# Side-chain swaps in a nanobody against FosX

The target is the fosfomycin resistance protein FosX from Listeria innocua serovar 6a.

Target sequence: MISGLSHITLIVKDLNKTTTFLEEIFDAEEIYSSGDDTFSLSKEKFFLIAGLWICIMEGESLQERTYNHIAFQIQAEEMDEYIERIKSLGMEIKPERSRVKGEGRSVYFYDYDNHLFELHAGTLEERLKRYHK

Starting nanobody, numbered sequentially along the chain: EVQLLESGGGEVQPGGSLRLSCAASGFELGPGTNSWYRQAPGKQREWVSTIRKKGYTSYAESVKGRFTISRDNAKNTLYLQMSSLRAEDTAVYYCATRKLEEEKKKIVPQEYWGQGTLVTVKP

Backbone model:
């Protein structure tokens, strides 16, 4: 049976820039770096973000931006702090969409390789309750 | 058991300085994320500043350059040094600590709050 999410892999042009992005915004902890050894397809690094294994591999950026994204959960009171982290790195914050009352707040932003990330202050249960109002 | 106790609030003239303290007992501050929040009368509580496990600091735009967060691990105490105080800084200031814990195979935040300390900047 599937027992959970193992990891997510992102292809990035500059491993060191993405390392700073992951560490500064998400408090990522680097747990492995291939360095110059290429035991895989390319150079890579492994991180933990709140226990989730994130792999980044050296390669070409996505050619275009889409709405495909990864969302991490935060508490509502933390949102302004995370917004400040994102802005301090010079990352572009995507304009918020209109939403129903009680849906929870989100911020969306791209990394250097056109991957979209979301920080969401809410739960699935809270969102479904609000939609069935 | 787990307690956060703020102190150092009081009345101050505009342009003045205060240092707030938040003493922790029952746990260590260092492994967590430690923050100051404030709530003015009739307003929502707002984030002021955070110091993270690795020592990185961040500040709300309204306090950048005037406030400094720090932590003394030997005293298990969080500080907020406030300078160039303004009337709009009048609020109850709260310290808060967050840490991640595993619960039912999920990582969930645990949150602890102090009682608050009043800062009044005279008009």
């Amino acid at each position: 049976m599937i027992s959970g999410l193992s990891h997510i892999t992102l292809i990035v042009k500059d491993l060191n820039k993405t390392t700073t992005f992951l560490e500064e915004i998400f408090d990522a902890e680097e747990i492995y770096s291939s360095g110059d050894d290429t035991f895989s397809l390319s150079k890579e690094k492994f991180f933990l973000i709140a226990g989730l294994w994130i792999c980044i591999m050296e390669g070409e950026s996505l050619q275009e931006r889409t709405y495909n994204h990864i969302a991490f959960q935060i508490q509502a009171e933390e949102m302004d702090e995370y917004i400040e982290r994102i802005k301090s790195l010079g990352m572009e914050i995507k304009p918020e969409r209109s939403r129903v009352k009680g849906e929870g707040r989100s911020v969306y932003f791209y990394d250097y390789d056109n991957h979209l990330f979301e920080l969401h202050a809410g739960t699935l249960e809270e969102r479904l309750k609000r939609y069935h109002k | 058991e787990v307690q956060l106790l703020e102190s150092g609030g009081g009345e101050v003239q505009p342009g003045g300085s205060l240092r707030l303290s938040c003493a922790a007992s029952g746990f260590e501050l260092g492994p967590g994320t430690n923050s100051w929040y404030r709530q003015a009368p009739g307003k929502q509580r707002e984030w002021v500043s955070t110091i993270r496990k690795k020592g990185y600091t961040s500040y709300a735009e309204s306090v950048k350059g005037r406030f400094t967060i720090s932590r003394d691990n030997a005293k298990n105490t969080l500080y907020l040094q406030m300078s160039s105080l303004r009337a709009e800084d009048t609020a109850v200031y709260y310290c808060a600590t967050r840490k991640l814990e595993e619960e039912k195979k999920k990582i969930v935040p645990q949150e602890y709050w102090g009682q608050g300390t009043l800062v009044t900047v005279k008009p």

Every structure and binding outcome here is computed, and none is measured.

## Threonine in place of Arg52, lysine in place of Tyr56

In the binder's CDR2, Arg52 forms salt bridges with target Glu24 and Asp27, while Tyr56 grazes Glu24. What happens when they become threonine and lysine?

Result: The variant is predicted to bind far more weakly, with no reliable pose. Losing the salt bridges may contribute, but the swaps are not separated. The starting design remains the template, the best design so far.

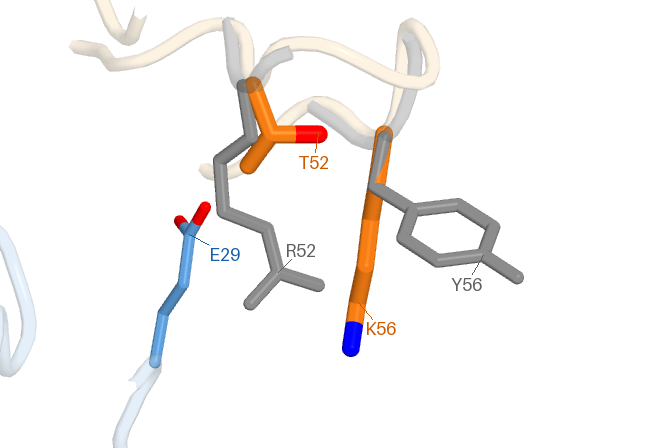
Swaps to Thr52 and Lys56, with the old binder overlaid on the new pose, old side chains gray, new ones orange and target Glu29 blue. Here and below, any dashes link polar atoms that lie close in one sampled model; a bond that most other predictions lack is treated as absent in the text.

## Tyrosine in place of Ser58

Ser58 in CDR2 hydrogen-bonds to target Glu81. How does a much larger tyrosine fare?

Result: Predicted binding is tighter, and this variant becomes the template. Tyr58 hydrogen-bonds to target Glu24 and lies against Glu84, Arg85 and Ser88. It probably helps by covering one helix with its ring while its hydroxyl reaches another.

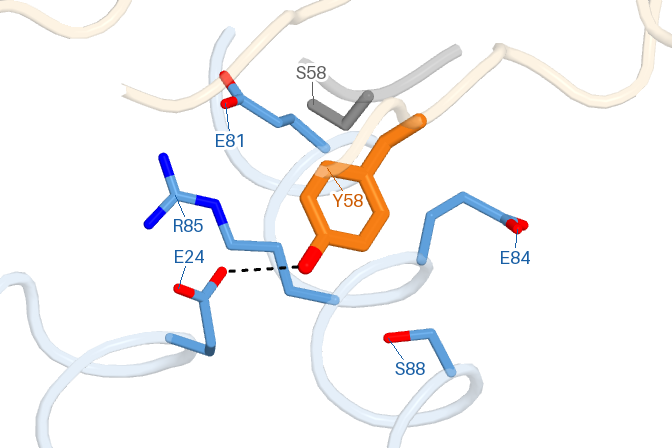
Tyrosine in place of Ser58, with target Glu24, Glu81, Glu84, Arg85 and Ser88.

## Threonine in place of Arg52, lysine in place of Tyr56, alongside Tyr58

Binder Arg52 still pairs with target Glu24 and Asp27, and binder Tyr56 now rests on Glu24. What do threonine and lysine do in this template?

Result: Again the variant is predicted to bind far more weakly. It has no dependable placement, so Tyr58 apparently cannot compensate.

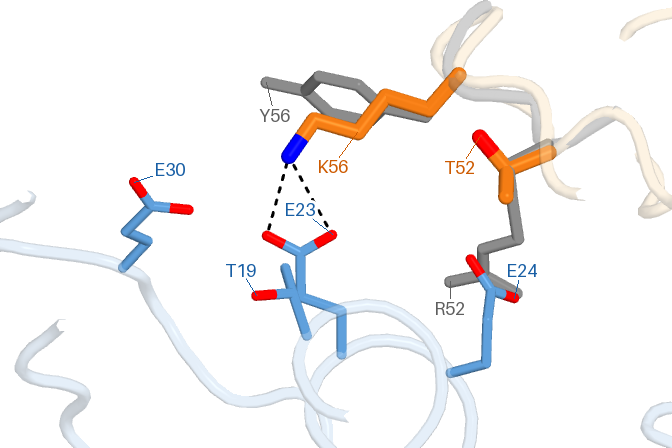
Swaps to Thr52 and Lys56, old binder overlaid on the new pose, with target Thr19, Glu23, Glu24 and Glu30.

## Arginine in place of Gly30

Gly30 in CDR1 makes no lasting contact with the target. Does arginine change anything?

Result: Predicted binding is about the same, and the template stays. Arg30 finds no steady partner either, although binder Thr33 gains a hydrogen bond to target Asp27. Positive charge alone seems to offer little here.

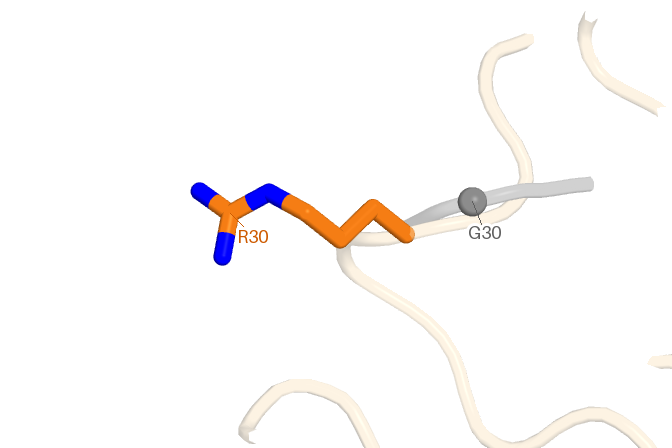
Arginine in place of Gly30, with no target residue close enough to draw.

## Asparagine in place of Arg52, tyrosine in place of Lys54

In CDR2, Arg52 pairs with target Glu24 and Asp27, and Lys54 with target Glu23. What follows from neutral asparagine and tyrosine?

Result: This variant is predicted to bind more weakly and is set aside. The pose changes, with Asn52 hydrogen-bonding to target Thr20 and Tyr54 lying against target Asn16 and Thr19. Removing both charges plausibly releases the loop from the acidic patch.

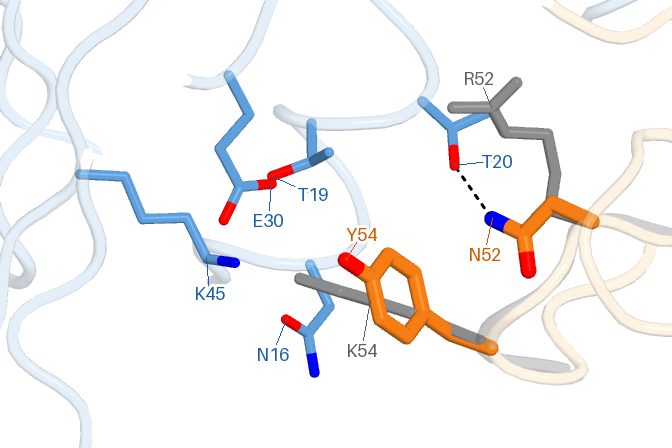
Swaps to Asn52 and Tyr54, old binder overlaid on the new pose, with target Asn16, Thr19 and Thr20.

## Methionine in place of Arg98, glutamate in place of Pro109

In CDR3, Arg98 forms salt bridges with target Glu78 and Glu81, and Pro109 brushes target Ala50. How do methionine and glutamate compare?

Result: Much weaker binding is predicted, without a trustworthy pose. Removing a positive charge and adding a negative one probably suits this acidic surface poorly, though neither swap is tested alone.

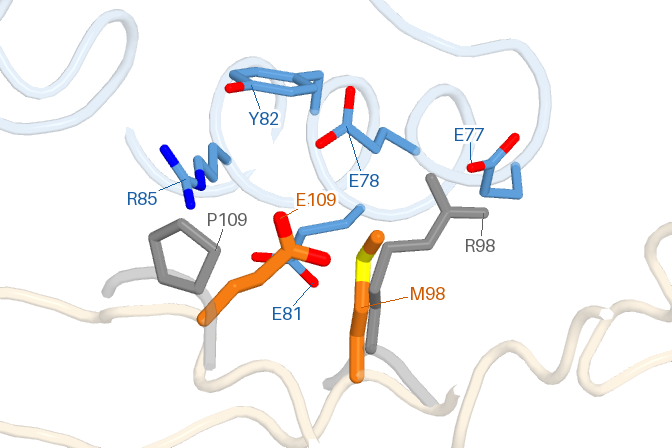
Swaps to Met98 and Glu109, old binder overlaid on the new pose, with target Glu77, Glu78 and Glu81.

## Arginine in place of Thr33, histidine in place of Glu111

Thr33 in CDR1 lightly touches target Asp27, Glu81 and Arg85, while Glu111 in CDR3 sits near the like-charged target Glu78. What do arginine and histidine bring?

Result: Predicted binding hardly moves, so the template stands. Arg33 forms salt bridges with target Asp27, Glu78 and Glu81 and hydrogen-bonds to Tyr82, and His111 rests on target Glu77. However, binder Arg45 and Arg52 lose their bridges to target Glu77 and Glu24, respectively, which may cancel the gains.

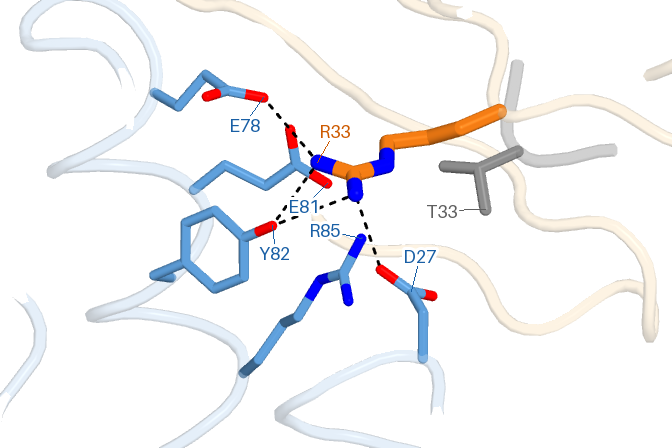
Arginine in place of Thr33, with target Asp27, Glu78, Glu81, Tyr82 and Arg85.

## Threonine in place of Arg52

Besides its salt bridges, binder Arg52 hydrogen-bonds to the backbone of target Glu23 and leans on target Arg85. What does threonine do by itself?

Result: The variant is predicted to bind far more weakly and cannot be placed with confidence. This template appears to depend on a long, positive side chain reaching the acidic patch.

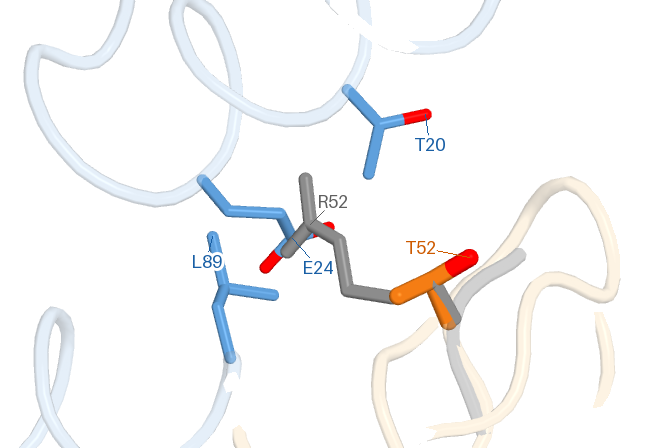
Threonine in place of Arg52, old binder overlaid on the new pose, with target Thr20, Glu24 and Leu89.

## Glutamate in place of Arg52

Binder Arg52 pairs with target Glu24 and Asp27 but also lies near the positive target Arg85. What if its charge is reversed?

Result: Predicted binding is far weaker, and no reliable pose emerges. Repulsion from the acidic residues likely outweighs any attraction to Arg85.

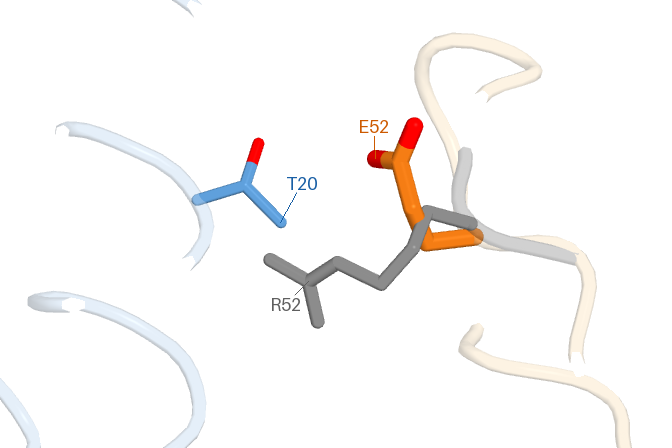
Glutamate in place of Arg52, old binder overlaid on the new pose, with target Thr20.

## Lysine in place of Thr50

Thr50 in CDR2 sits against target Glu81 and hydrogen-bonds to it. How does lysine fare opposite that carboxylate?

Result: Despite the complementary charge, the variant is predicted to bind much more weakly, and its pose is uncertain. Lysine may be too long for a space that threonine already fills.

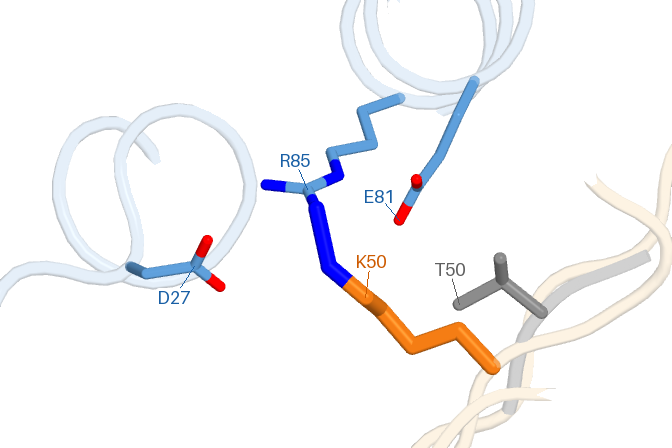
Lysine in place of Thr50, with target Asp27, Glu81 and Arg85.

## Asparagine in place of Thr50, glutamine in place of Tyr58

Binder Thr50 hydrogen-bonds to target Glu81, while binder Tyr58 links target Glu24 to the helix bearing Arg85. What happens with an amide at each position?

Result: Far weaker binding is expected, with no convincing pose. Amides can hydrogen-bond but may not reproduce the packing of threonine or the aromatic ring. Either swap could be responsible.

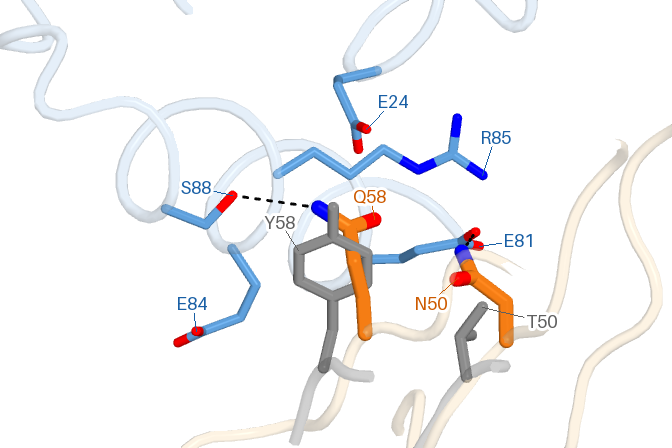
Swaps to Asn50 and Gln58, with target Glu24, Glu81, Glu84, Arg85 and Ser88.

## Lysine in place of Arg52

Binder Arg52 engages target Glu24, Asp27 and the backbone of Glu23. Does a different positive side chain matter?

Result: The variant is predicted to bind more tightly and becomes the template. Lys52 keeps those contacts and adds a hydrogen bond to the Glu24 backbone. Elsewhere, binder Thr33 hydrogen-bonds to target Asp27, and binder Leu100 meets target Leu48. The compact amine may fit among the backbone carbonyls better than arginine's broad guanidinium.

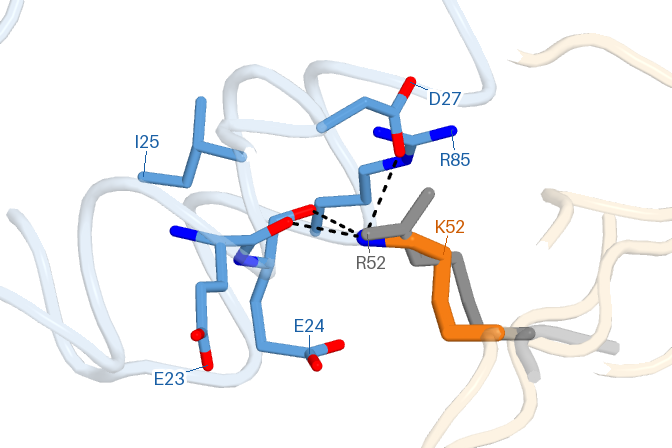
Lysine in place of Arg52, with target Glu23, Glu24, Ile25, Asp27 and Arg85.

## Arginine in place of Thr50, asparagine in place of Tyr56

In CDR2, Thr50 hydrogen-bonds to target Glu81 and Tyr56 rests on target Glu24. What comes of arginine and asparagine?

Result: Predicted binding weakens greatly, leaving no dependable pose. Crowding at position 50 would fit the earlier lysine result there, though Asn56 may contribute.

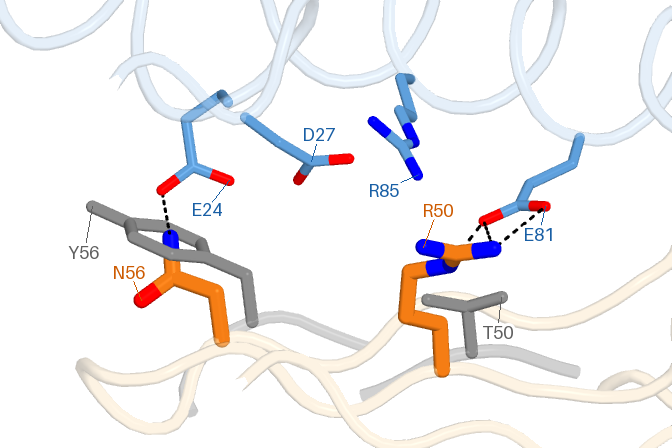
Swaps to Arg50 and Asn56, with target Glu24, Asp27, Glu81 and Arg85.

## Lysine in place of Tyr56, glycine in place of Lys105

Tyr56 in CDR2 lies against target Glu24, whereas Lys105 in CDR3 has no steady target partner. How do lysine and glycine perform?

Result: Together they are predicted to tighten binding, and both enter the template. Lys56 only skims target Glu24 and Ser88, and Gly105 makes no lasting contact. Binder Lys52 loses its salt bridge to Glu24, and binder Leu100 leaves target Leu48. The contacts do not explain the gain.

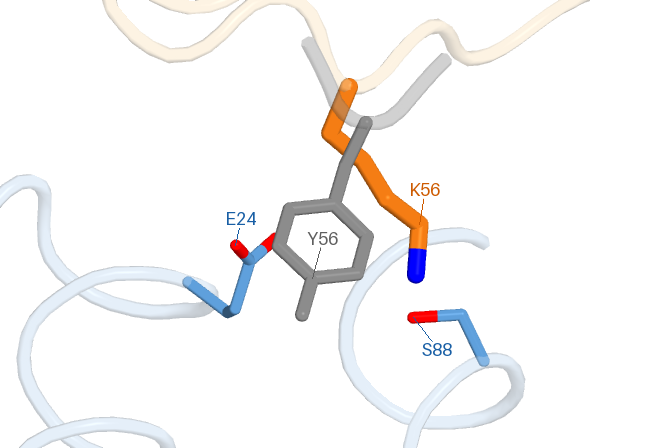
Lysine in place of Tyr56, with target Glu24 and Ser88.

## Histidine in place of Thr50

Binder Thr50 still touches and hydrogen-bonds to target Glu81. What does a polar ring do there?

Result: This variant is predicted to bind far more weakly. His50 keeps the hydrogen bond and also touches target Arg85, but binder Tyr58 loses its packing on Arg85, and binder Arg45 its salt bridge to target Glu77. The bulkier ring probably disturbs the surrounding fit.

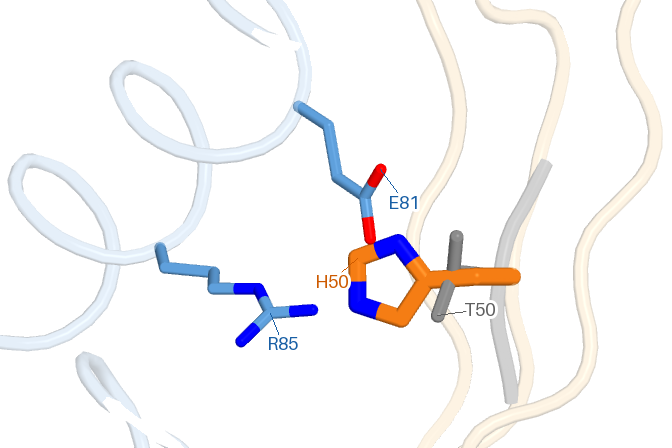
Histidine in place of Thr50, with target Glu81 and Arg85.

## Threonine in place of Lys52

Binder Lys52 pairs with target Asp27 and hydrogen-bonds to the backbones of Glu23 and Glu24. How does the current template respond to threonine?

Result: Predicted binding is about level, and the template keeps lysine. Thr52 scarcely reaches target Asp27 and Arg85, while binder Tyr58 shifts its hydrogen bond to the Glu24 backbone and binder Arg98 settles against target Glu78.

The need for charge at position 52 thus seems to depend on context. Only Gly105 separates this variant from the earlier one carrying Thr52, Lys56 and Tyr58, which is predicted to bind far more weakly. That points to an indirect effect of the CDR3 swap, perhaps through loop flexibility.

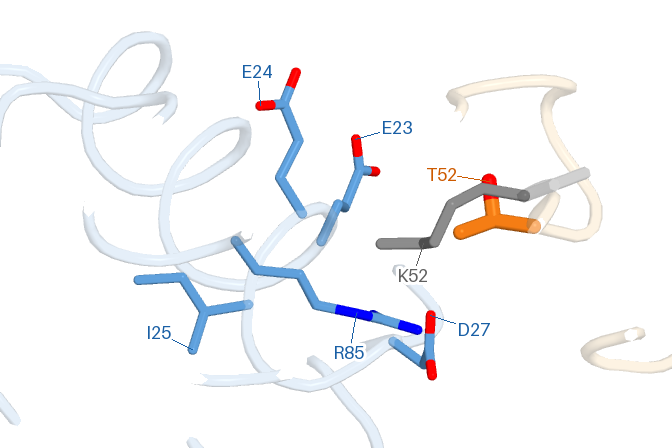
Threonine in place of Lys52, with target Glu23, Glu24, Ile25, Asp27 and Arg85.

## Alanine in place of Thr50, arginine in place of Tyr59

In CDR2, Thr50 hydrogen-bonds to target Glu81 and Tyr59 grazes target Glu84. What is the effect of alanine and arginine?

Result: The variant is predicted to bind more weakly. Ala50 touches Glu81 without a hydrogen bond, and Arg59 only grazes Glu84. Binder Lys54 and Lys64 lose their salt bridges to target Glu23 and Glu84. The missing threonine hydroxyl may matter, but its effect is not isolated.

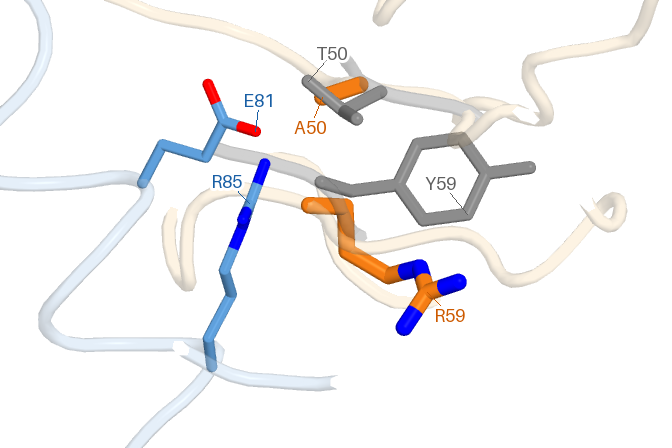
Swaps to Ala50 and Arg59, with target Glu81 and Arg85.

## Arginine in place of Lys99

Lys99 in CDR3 has no persistent target contact. Does arginine behave differently?

Result: Predicted binding is essentially unchanged, and the swap is not kept. Binder Lys52 regains its salt bridge to target Glu24, but Arg99 itself finds no steady partner, which likely explains the lack of effect.

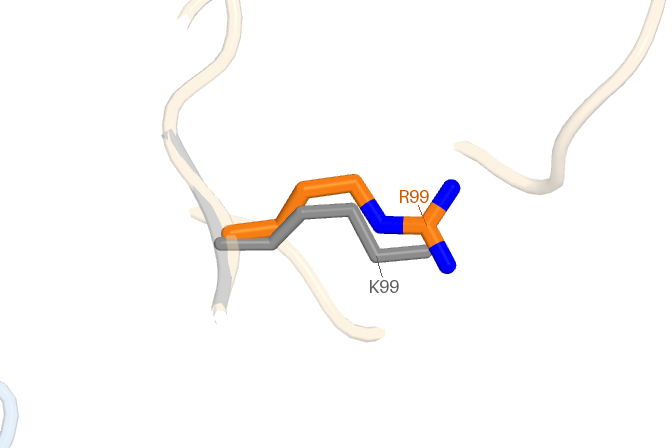
Arginine in place of Lys99, with no target residue close enough to draw.

## The final design and what FosX wants

The best design carries lysine in place of Arg52, lysine in place of Tyr56, tyrosine in place of Ser58 and glycine in place of Lys105. It is predicted to bind far more tightly than the start, with a confidently modelled interface.

Final sequence: EVQLLESGGGEVQPGGSLRLSCAASGFELGPGTNSWYRQAPGKQREWVSTIKKKGKTYYAESVKGRFTISRDNAKNTLYLQMSSLRAEDTAVYYCATRKLEEEKGKIVPQEYWGQGTLVTVKP

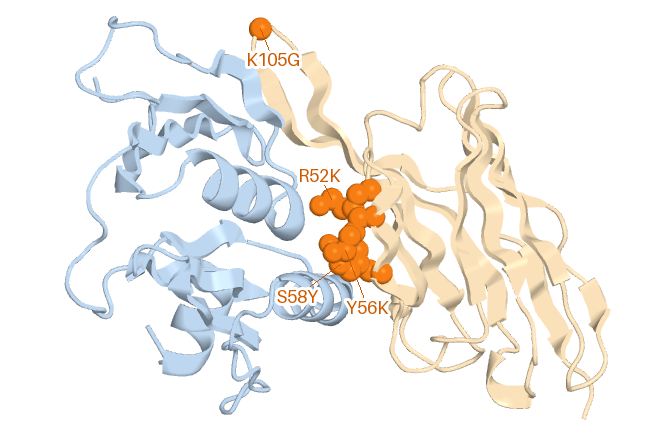
The whole final complex, with the target pale blue, the binder pale orange and side chains that differ from the start as orange spheres.

The predictions favor well-placed positive side chains against this acidic, largely helical site. Binder Lys52 pairs with target Asp27, Lys54 with target Glu23, and Arg98 with target Glu78 and Glu81. From the framework, Arg45 and Lys64 pair with target Glu77 and Glu84, while Tyr37 and Trp47 lie along the same helix. Nonpolar CDR3 residues Leu100, Ile107 and Pro109 cover target Leu48 and Ala50.

In CDR2, the predictions favor tyrosine at 58 to span two helices, lysine over arginine at 52, and a small, hydrogen-bonding threonine at 50. Binder Lys56 and Gly105 are favored as a pair, for reasons the contacts leave open.

They disfavor bulky side chains at binder position 50, even positive ones, as well as negative charge at 52 and the combination of Met98 and Glu109. Threonine at 52 is tolerated only in the variant carrying Gly105. Extra positive charge brings no predicted gain at 30, where it has no partner, or in the variant with Arg33, where new salt bridges come at the expense of existing ones.